Binding this site on the regulatory protein AsnC from Micrococcales means matching two kinds of chemistry at once. An exposed strand edge offers backbone hydrogen bonds and carries charged side chains, while the helical surface beside it mixes greasy patches with further charges. The binder here is a 76-residue minibinder that lays its fourth strand along that edge and its first helix over the neighbouring hydrophobic surface.

Target sequence: MLLSLNNVHCLDVLDRAILRIMRALDGTDTRLLSALAQDPRRTVVALAQKLGLSRNTVQARMAHLEKGHVFLSFERRINPVALGYPLMAFISVHVQQQKLGKLAGELADIPEILEGFGLTGSADLLLRVVALDAEDLFRINGKILGCEGVDRTDTALAMGELIPFRVQPLLDRGSEQA

Starting binder sequence: MLKIFRKLIKELDKRKGKGRPPDKVTTEKKKDYTIIRTYYVNKEKNILSWLTTKELPDGTLIAFSLHQDKDLSALN

Predicted starting complex, target first:
Amino acid sequence: MLLSLNNVHCLDVLDRAILRIMRALDGTDTRLLSALAQDPRRTVVALAQKLGLSRNTVQARMAHLEKGHVFLSFERRINPVALGYPLMAFISVHVQQQKLGKLAGELADIPEILEGFGLTGSADLLLRVVALDAEDLFRINGKILGCEGVDRTDTALAMGELIPFRVQPLLDRGSEQA
Amino acid sequence: MLKIFRKLIKELDKRKGKGRPPDKVTTEKKKDYTIIRTYYVNKEKNILSWLTTKELPDGTLIAFSLHQDKDLSALN
């Protein structure tokens, strides 16, 4: 499905079409995903042995999961600390509404912004940012504030992960429904 | 406290007090901690900056954030 004539509100159309073609995961899919979550280097042979499935079944299931866009990119596995960026901060950004459309391009030119989200709350954007040190964080904040249409930034340091990223509880819930 | 967090606090403390006095400081006392806001105005760039800190009675910092706004009226 292609974008509608209203480009601002049609950015999600492709994503929604992808979600509609995704099949519901069954108990075998969730067991396979759980095994990969425990050890992503497991071979087809190892997965088949662990799950009590034929190699052909595992291969078919993996292909279906990949075609269904179940996996996020490998890039999300790379730790910014290992790249030399030990500070992580969340920066809330208030933006003039008429400038929001062009702002994504300007922000994309700032390599220390790892990801950003549009918000429906008091701030318009939430950015995940990494930095070398405190001085670097001030520099990056200044670049963001200098983008056209940015009125305000609010920066909070991430003090570590209270709850590390995980999807296992959701995988376990899916298995209970099976 | 992480080493990186301690370094950030030291850098912010250096910027907070060493270059010039703040343009405004507010203090809000809560039951278990104190909120301190320290404001700096950059009139050349038309930017209001402030640091919000939460301190325990013994001076321990339990949170802080940096805020920058192109609307100087937020100082009031």
């Amino acid at each position: 499905m292609l974008l509608s004539l209203n480009n601002v509100h049609c950015l999600d159309v492709l994503d929604r079409a992808i979600l509609r073609i995704m099949r519901a995961l069954d108990g075998t899919d969730t067991r396979l995903l759980s095994a990969l979550a425990q050890d992503p280097r497991r071979t087809v042979v190892a997965l088949a042995q662990k799950l009590g499935l034929s190699r052909n079944t595992v291969q078919a299931r993996m292909a279906h999961l990949e075609k269904g866009h179940v996996f996020l990119s490998f890039e999300r596995r790379i730790n910014p600390v290992a790249l030399g960026y030990p500070l992580m901060a969340f920066i809330s950004v208030h933006v003039q509404q008429q400038k929001l459309g062009k702002l994504a391009g300007e922000l994309a030119d700032i390599p220390e912004i790892l990801e950003g989200f549009g918000l429906t709350g008091s701030a318009d954007l939430l950015l995940r940012v990494v930095a070398l040190d405190a001085e670097d964080l001030f520099r990056i904040n200044g670049k963001i504030l200098g983008c056209e249409g940015v009125d305000r930034t609010d920066t909070a340091l991430a003090m570590g992960e209270l709850i590390p990223f995980r999807v296992q509880p959701l995988l376990d819930r899916g298995s209970e429904q099976a | 406290m992480l080493k990186i967090f301690r370094k950030l606090i030291k850098e912010l403390d250096k910027r907070k007090g060493k270059g010039r006095p703040p343009d405004k400081v507010t203090t809000e006392k809560k039951k278990d901690y104190t909120i301190i806001r320290t404001y700096y105005v950059n009139k050349e760039k038309n930017i209001l900056s402030w640091l919000t800190t939460k301190e325990l009675p013994d001076g321990t910092l339990i949170a802080f954030s940096l805020h920058q706004d192109k609307d100087l009226s937020a100082l009031n």

All structures and outcomes below are computed from models of the interface, and none is measured. Each round mutates the working design, meaning the best binder so far. Mutations are always in the binder, and every residue numbered above 76 belongs to the target.

## Round 1: Leu8Phe and Leu12Phe

Both leucines sit on the binder's first helix, where Leu8 touches target Ala134 and Leu157, and Leu12 rests against Phe138. With phenylalanine at both positions, predicted binding is much stronger, and this becomes the working design.

Phe8 keeps the old contacts and also reaches Leu87, Leu137 and Phe138, while Phe12 stays on Phe138. Binder Gln68 gains a hydrogen bond to Asn141 as well. The larger rings probably fill the hydrophobic surface more completely, though their separate contributions are unknown.

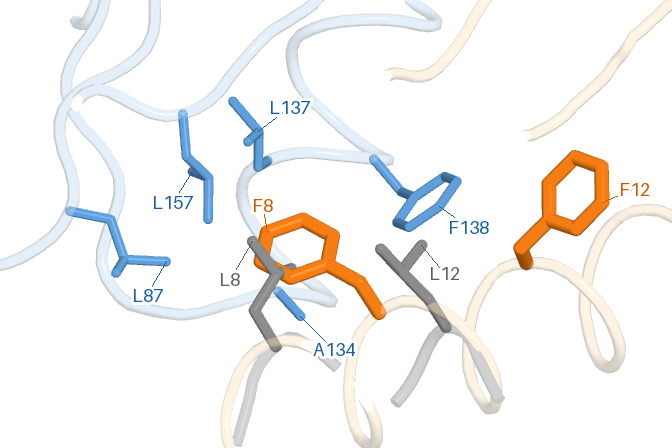
Leu8Phe and Leu12Phe near target Leu87, Ala134, Leu137, Phe138 and Leu157, with old side chains gray, new ones orange and target residues blue. In every panel, a dashed line is a polar contact in that particular model; the text goes by what most predictions agree on, which may be fewer bonds.

## Round 2: Phe64Leu and Leu66Asn

On the fourth strand, Phe64 contacts target Leu157, while Leu66 lies against Phe138 and pairs its backbone with Thr155. Together, these mutations are expected to reduce affinity sharply, and neither is kept.

The model cannot place this binder reliably, so there are no new contacts to read. A polar asparagine against Phe138 is a plausible cause, since burying an amide costs it its hydrogen bonds to water.

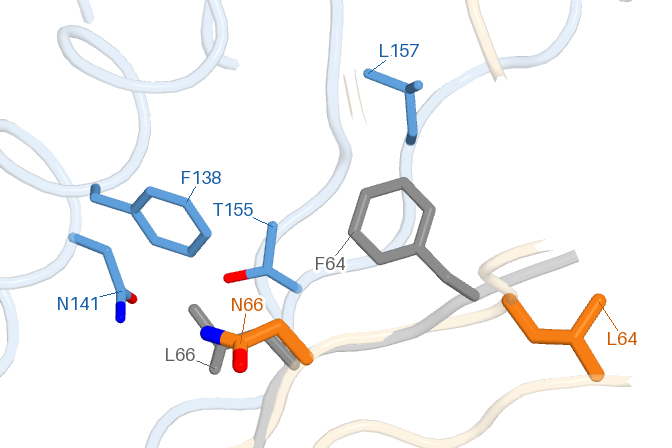
Phe64Leu and Leu66Asn with target Phe138, Asn141, Thr155 and Leu157.

## Round 3: Arg15Trp and His67Arg

Helix residue Arg15 touches target Phe138 and hydrogen-bonds to the Glu135 backbone. His67, on the fourth strand, sits against Asp154 and hydrogen-bonds to it. Predicted binding is far weaker for the double mutant, so the working design stands.

Trp15 keeps only the Phe138 contact, and the helix loses its contacts from Ile4 to Leu87 and from Glu11 to Glu135. Arg67 forms a salt bridge with Asp154 but also approaches the positive Arg152. That repulsion, a helix disturbed by the bulky tryptophan, or both could be responsible.

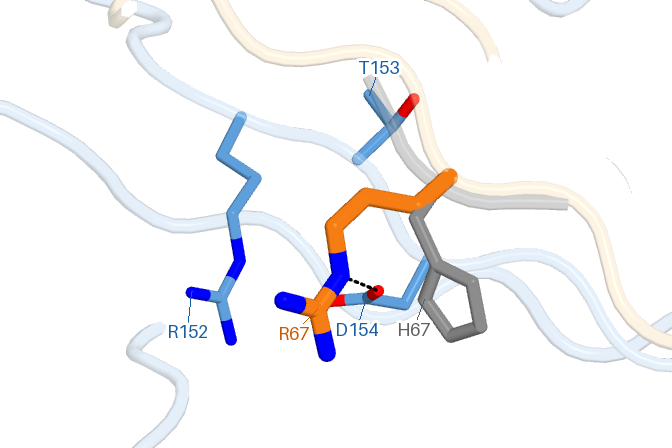
His67Arg beside target Arg152, Thr153 and Asp154.

## Round 4: Arg15Gln

Here Arg15, with its Phe138 contact and its hydrogen bond to the Glu135 backbone, changes alone. Expected affinity is about the same, and arginine stays.

Gln15 still touches Phe138 but lacks the hydrogen bond, and binder Glu11 picks up Ala134. Neither the positive charge nor that bond appears essential.

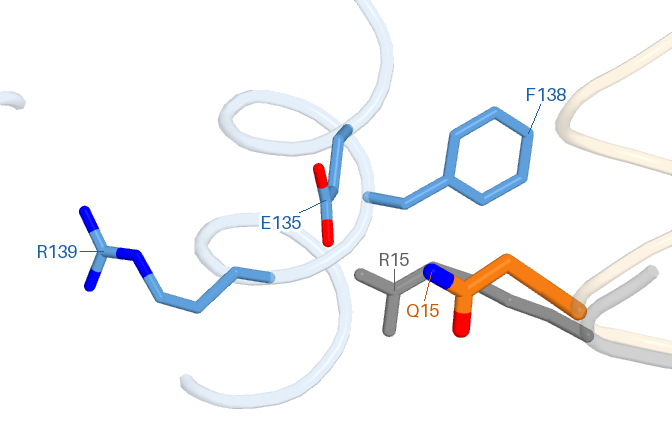
Arg15Gln with target Glu135, Phe138 and Arg139.

## Round 5: Glu11Phe

Glu11, on the first helix, lies against target Phe138 and Glu135, close to the latter's negative charge. Replacing it with phenylalanine is expected to reduce affinity, and the mutation is dropped.

Phe11 contacts Ala134 and Phe138, but the Glu135 contact goes, as does the hydrogen bond from binder Gln68 to Asn141. Removing a like-charge pair looks attractive on paper, yet this position may be exposed enough to prefer a polar side chain.

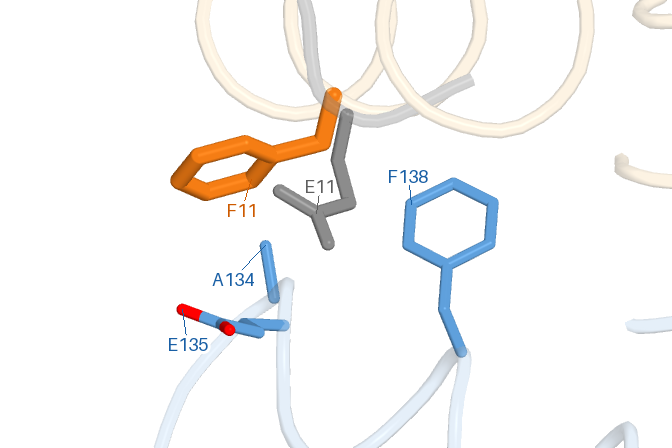
Glu11Phe near target Ala134, Glu135 and Phe138.

## Round 6: Phe8Tyr

This adds a hydroxyl to the helix ring that sits among target Leu87, Ala134, Leu137, Phe138 and Leu157. Predicted binding weakens, so Phe8 remains.

Tyr8 loses Leu87 and Leu157, and a new salt bridge from binder Arg15 to Glu135 does not make up the difference. The hydroxyl probably fits poorly in these nonpolar surroundings and shifts the ring.

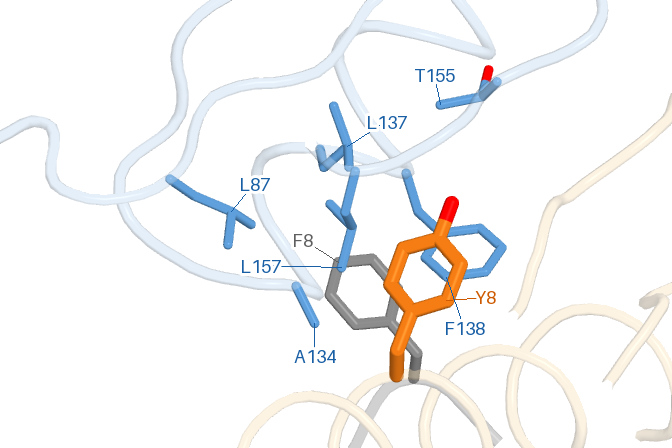
Phe8Tyr among target Leu87, Ala134, Leu137, Phe138, Thr155 and Leu157.

## Round 7: Trp50Glu

Trp50, on the binder's third strand, leans against target Arg152. With glutamate there, predicted binding is weaker, and the tryptophan is retained.

Despite its complementary charge, Glu50 makes no lasting contact with the target. Binder Asp69 also loses its salt bridge to Arg152 and Lys70 its packing against Asp151, although His67 now touches Arg152. The broad indole ring may hold the arginine where Asp69 can reach it.

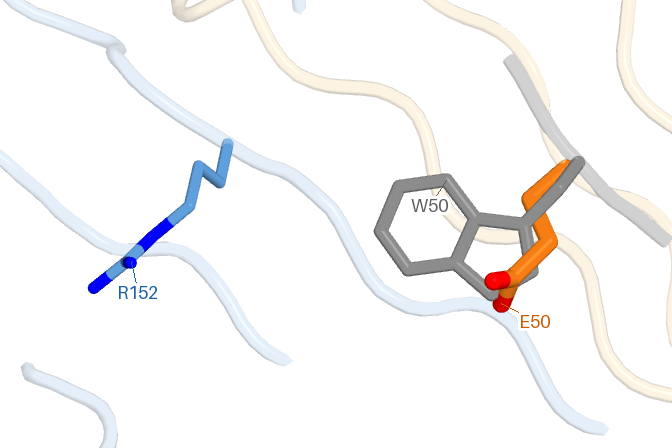
Trp50Glu beside target Arg152.

## Round 8: Glu11Tyr

Tyrosine replaces the helix glutamate that touches target Glu135 and Phe138. The change is expected to reduce affinity and is not carried forward.

Tyr11 contacts Ala134, Glu135 and Phe138, while binder Arg15 loses its hydrogen bond to the Glu135 backbone. That bond seems dispensable in round 4, so a likelier reading is that aromatic bulk suits position 11 poorly, with or without a hydroxyl.

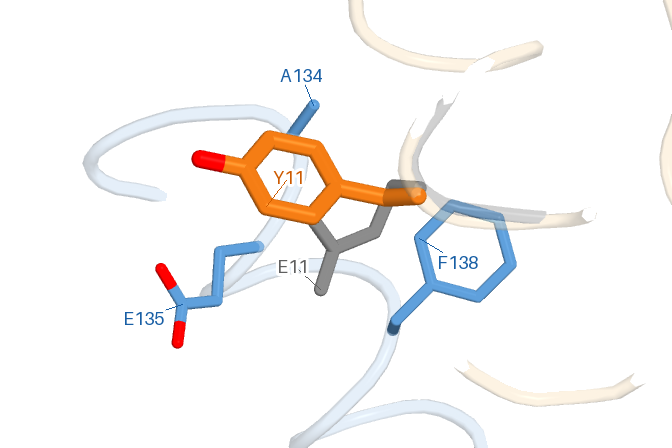
Glu11Tyr near target Ala134, Glu135 and Phe138.

## Round 9: Lys7Asp and Phe64Val

Lys7 on the helix only grazes target Ala134, and Phe64 on the fourth strand rests against Leu157. The pair is expected to enhance affinity, and both mutations enter the working design.

Asp7 remains marginal at Ala134, and Val64 just brushes Leu157. Binder Met1 loses Met159, and Phe8 loses Leu87 and Ala134, so the contacts do not explain the gain. Valine's preference for strands or the charge reversal on the helix might contribute, but neither is tested alone.

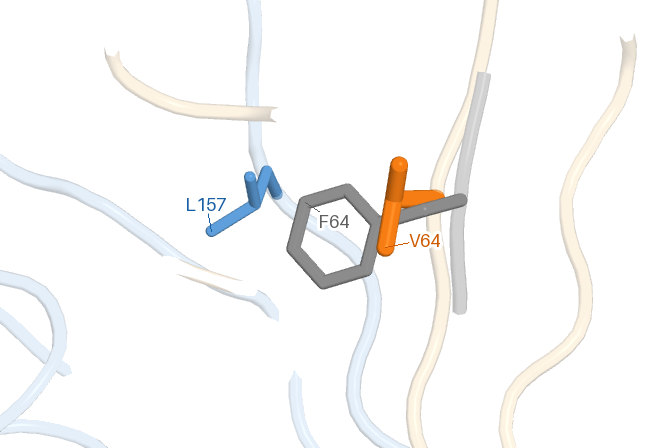
Phe64Val beside target Leu157.

## Round 10: Ser65Leu

Ser65, on the fourth strand, makes only glancing contact with target Thr155 and Ala156. Leucine gives weaker predicted binding, so serine stays.

Leu65 engages those residues no more closely. The contacts offer no clear cause, though the mutation may add greasy surface without burying it.

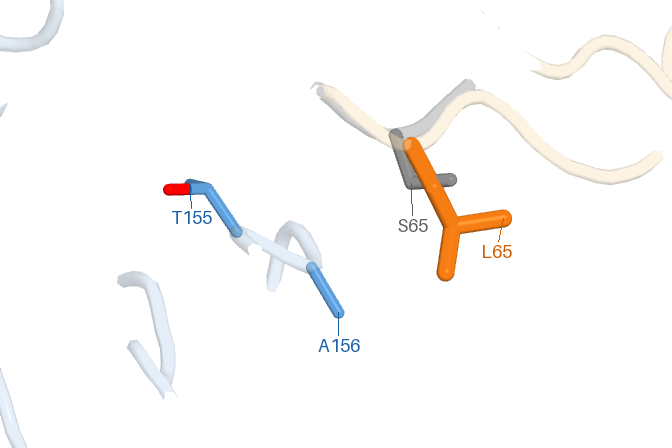
Ser65Leu with target Thr155 and Ala156.

## Round 11: Arg15Lys

In the current working design, Arg15 simply rests on target Phe138. Swapping it for lysine leaves predicted binding essentially unchanged, and the swap is not adopted.

Lys15 makes the same contact, and binder Met1 regains Met159. The hydrocarbon stem of either side chain can presumably do this job.

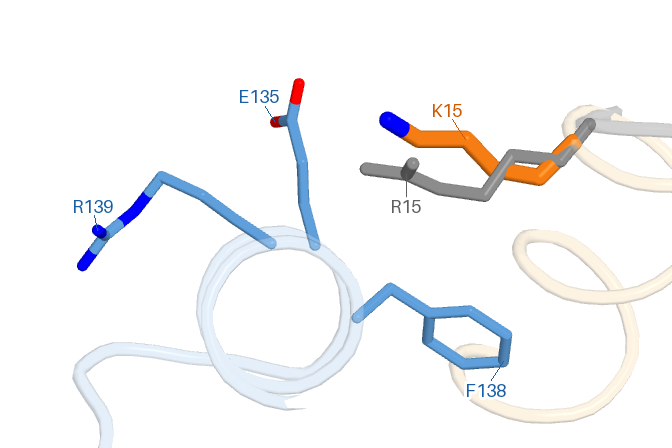
Arg15Lys with target Glu135, Phe138 and Arg139.

## Round 12: Lys16Ile

Lys16, on the first helix, has no consistent contact with the target. Predicted binding is stronger with isoleucine, which joins the working design.

Ile16 only skims Phe138, but on the fourth strand Val64 now settles against Leu157 and Ser65 against Ala156. The benefit may therefore be indirect, with the helix and strand seating better as a unit.

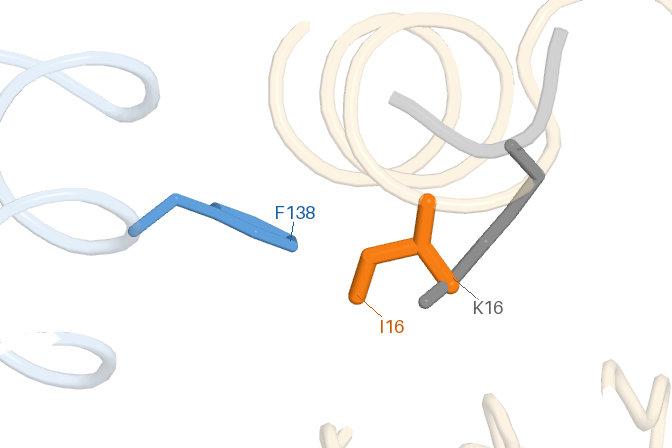
Lys16Ile near target Phe138.

## Round 13: Glu11Lys and His67Glu

Helix residue Glu11 now touches target Ala134, Glu135 and Phe138, and strand residue His67 hydrogen-bonds to Asp154. Making both changes is expected to reduce affinity greatly, and both are discarded.

Lys11 and binder Arg15 each form a salt bridge with Glu135. Glu67, however, loses the hydrogen bond and puts a negative charge beside Asp154. Binder Ile4 and Val64 also come away from Leu157, and Ser65 from Ala156. Repulsion along the paired strands is the likelier culprit, although Lys11 cannot be cleared.

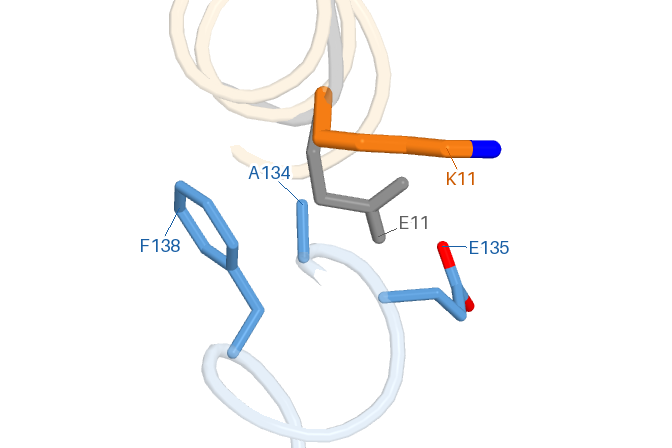
Glu11Lys near target Ala134, Glu135 and Phe138.

## Round 14: Arg15Asn

A short amide replaces the helix arginine lying on target Phe138. Predicted affinity holds roughly level, and the working design keeps Arg15.

Asn15 still reaches Phe138, and binder Met1 touches Met159. Taken with glutamine and lysine, this suggests that the position accepts polar side chains of varied length and charge.

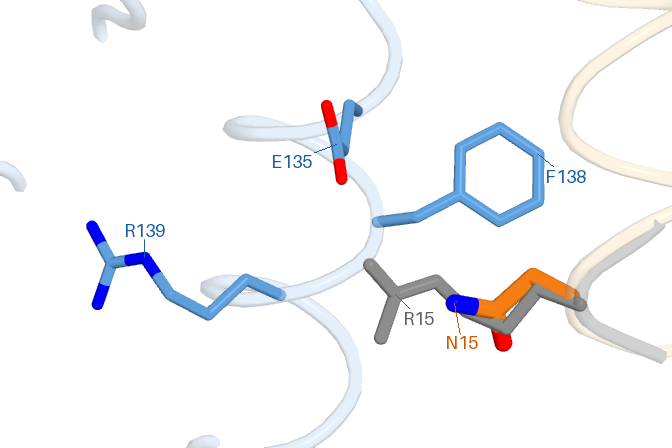
Arg15Asn with target Glu135, Phe138 and Arg139.

## Round 15: Ile16Tyr and Leu66Tyr

Ile16 on the helix lightly brushes target Phe138, while Leu66 on the strand presses against that ring and pairs its backbone with Thr155. With both tyrosines, predicted binding is weaker, and neither is kept.

Tyr16 makes fuller contact with Phe138. Tyr66 preserves the leucine's interactions, adds packing against Asn141 and Thr155, and hydrogen-bonds to the Leu137 backbone. Binder Met1 and Phe8 gain contacts too, but Ile4 and Val64 lose Leu157. Extra bulk around Phe138 may lift the binder off that neighbouring patch.

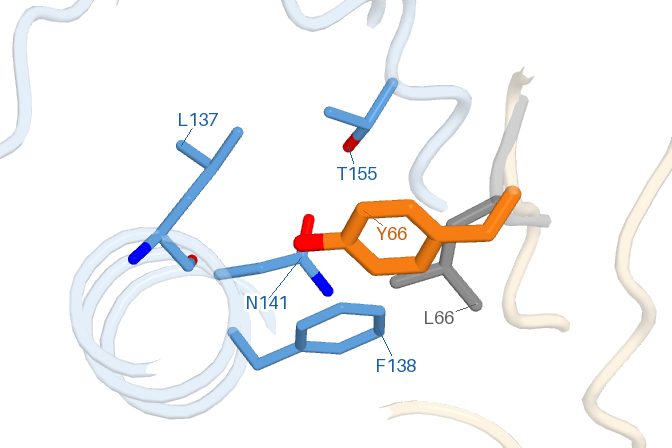
Leu66Tyr among target Leu137, Phe138, Asn141 and Thr155.

## What this target wants

The best design overall comes from round 12 and carries Lys7Asp, Leu8Phe, Leu12Phe, Lys16Ile and Phe64Val. Its interface is modelled with confidence, and its predicted binding is much stronger than that of the starting binder.

Final binder sequence: MLKIFRDFIKEFDKRIGKGRPPDKVTTEKKKDYTIIRTYYVNKEKNILSWLTTKELPDGTLIAVSLHQDKDLSALN

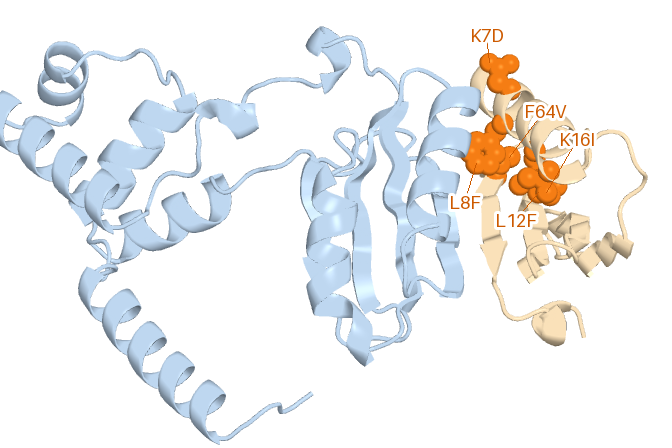
The final complex, with the target pale blue, the binder pale orange and side chains that differ from the start as orange spheres.

The predictions favor hydrophobic cover over target Phe138 and Leu157, supplied by binder Phe8, Phe12 and Leu66 with Ile4, Phe5 and Val64 alongside. At the margin, they prefer isoleucine to lysine at position 16.

Along the strand edge, the favored design pairs the backbones of binder Leu66, Gln68 and Lys70 with target Thr155, Thr153 and Asp151. Trp50 and Asp69 share Arg152, and His67 hydrogen-bonds to Asp154, where a largely neutral side chain probably suits the adjacent opposite charges.

Binder position 15 tolerates arginine, lysine, glutamine or asparagine. The models disfavor tyrosine at 8, aromatic rings at 11, glutamate at 50 and leucine at 65. On the evidence of paired mutations only, they also argue against asparagine or tyrosine at 66 and arginine or glutamate at 67. An added contact or salt bridge is not enough to promise stronger predicted binding here, so check what happens to the rest of the interface.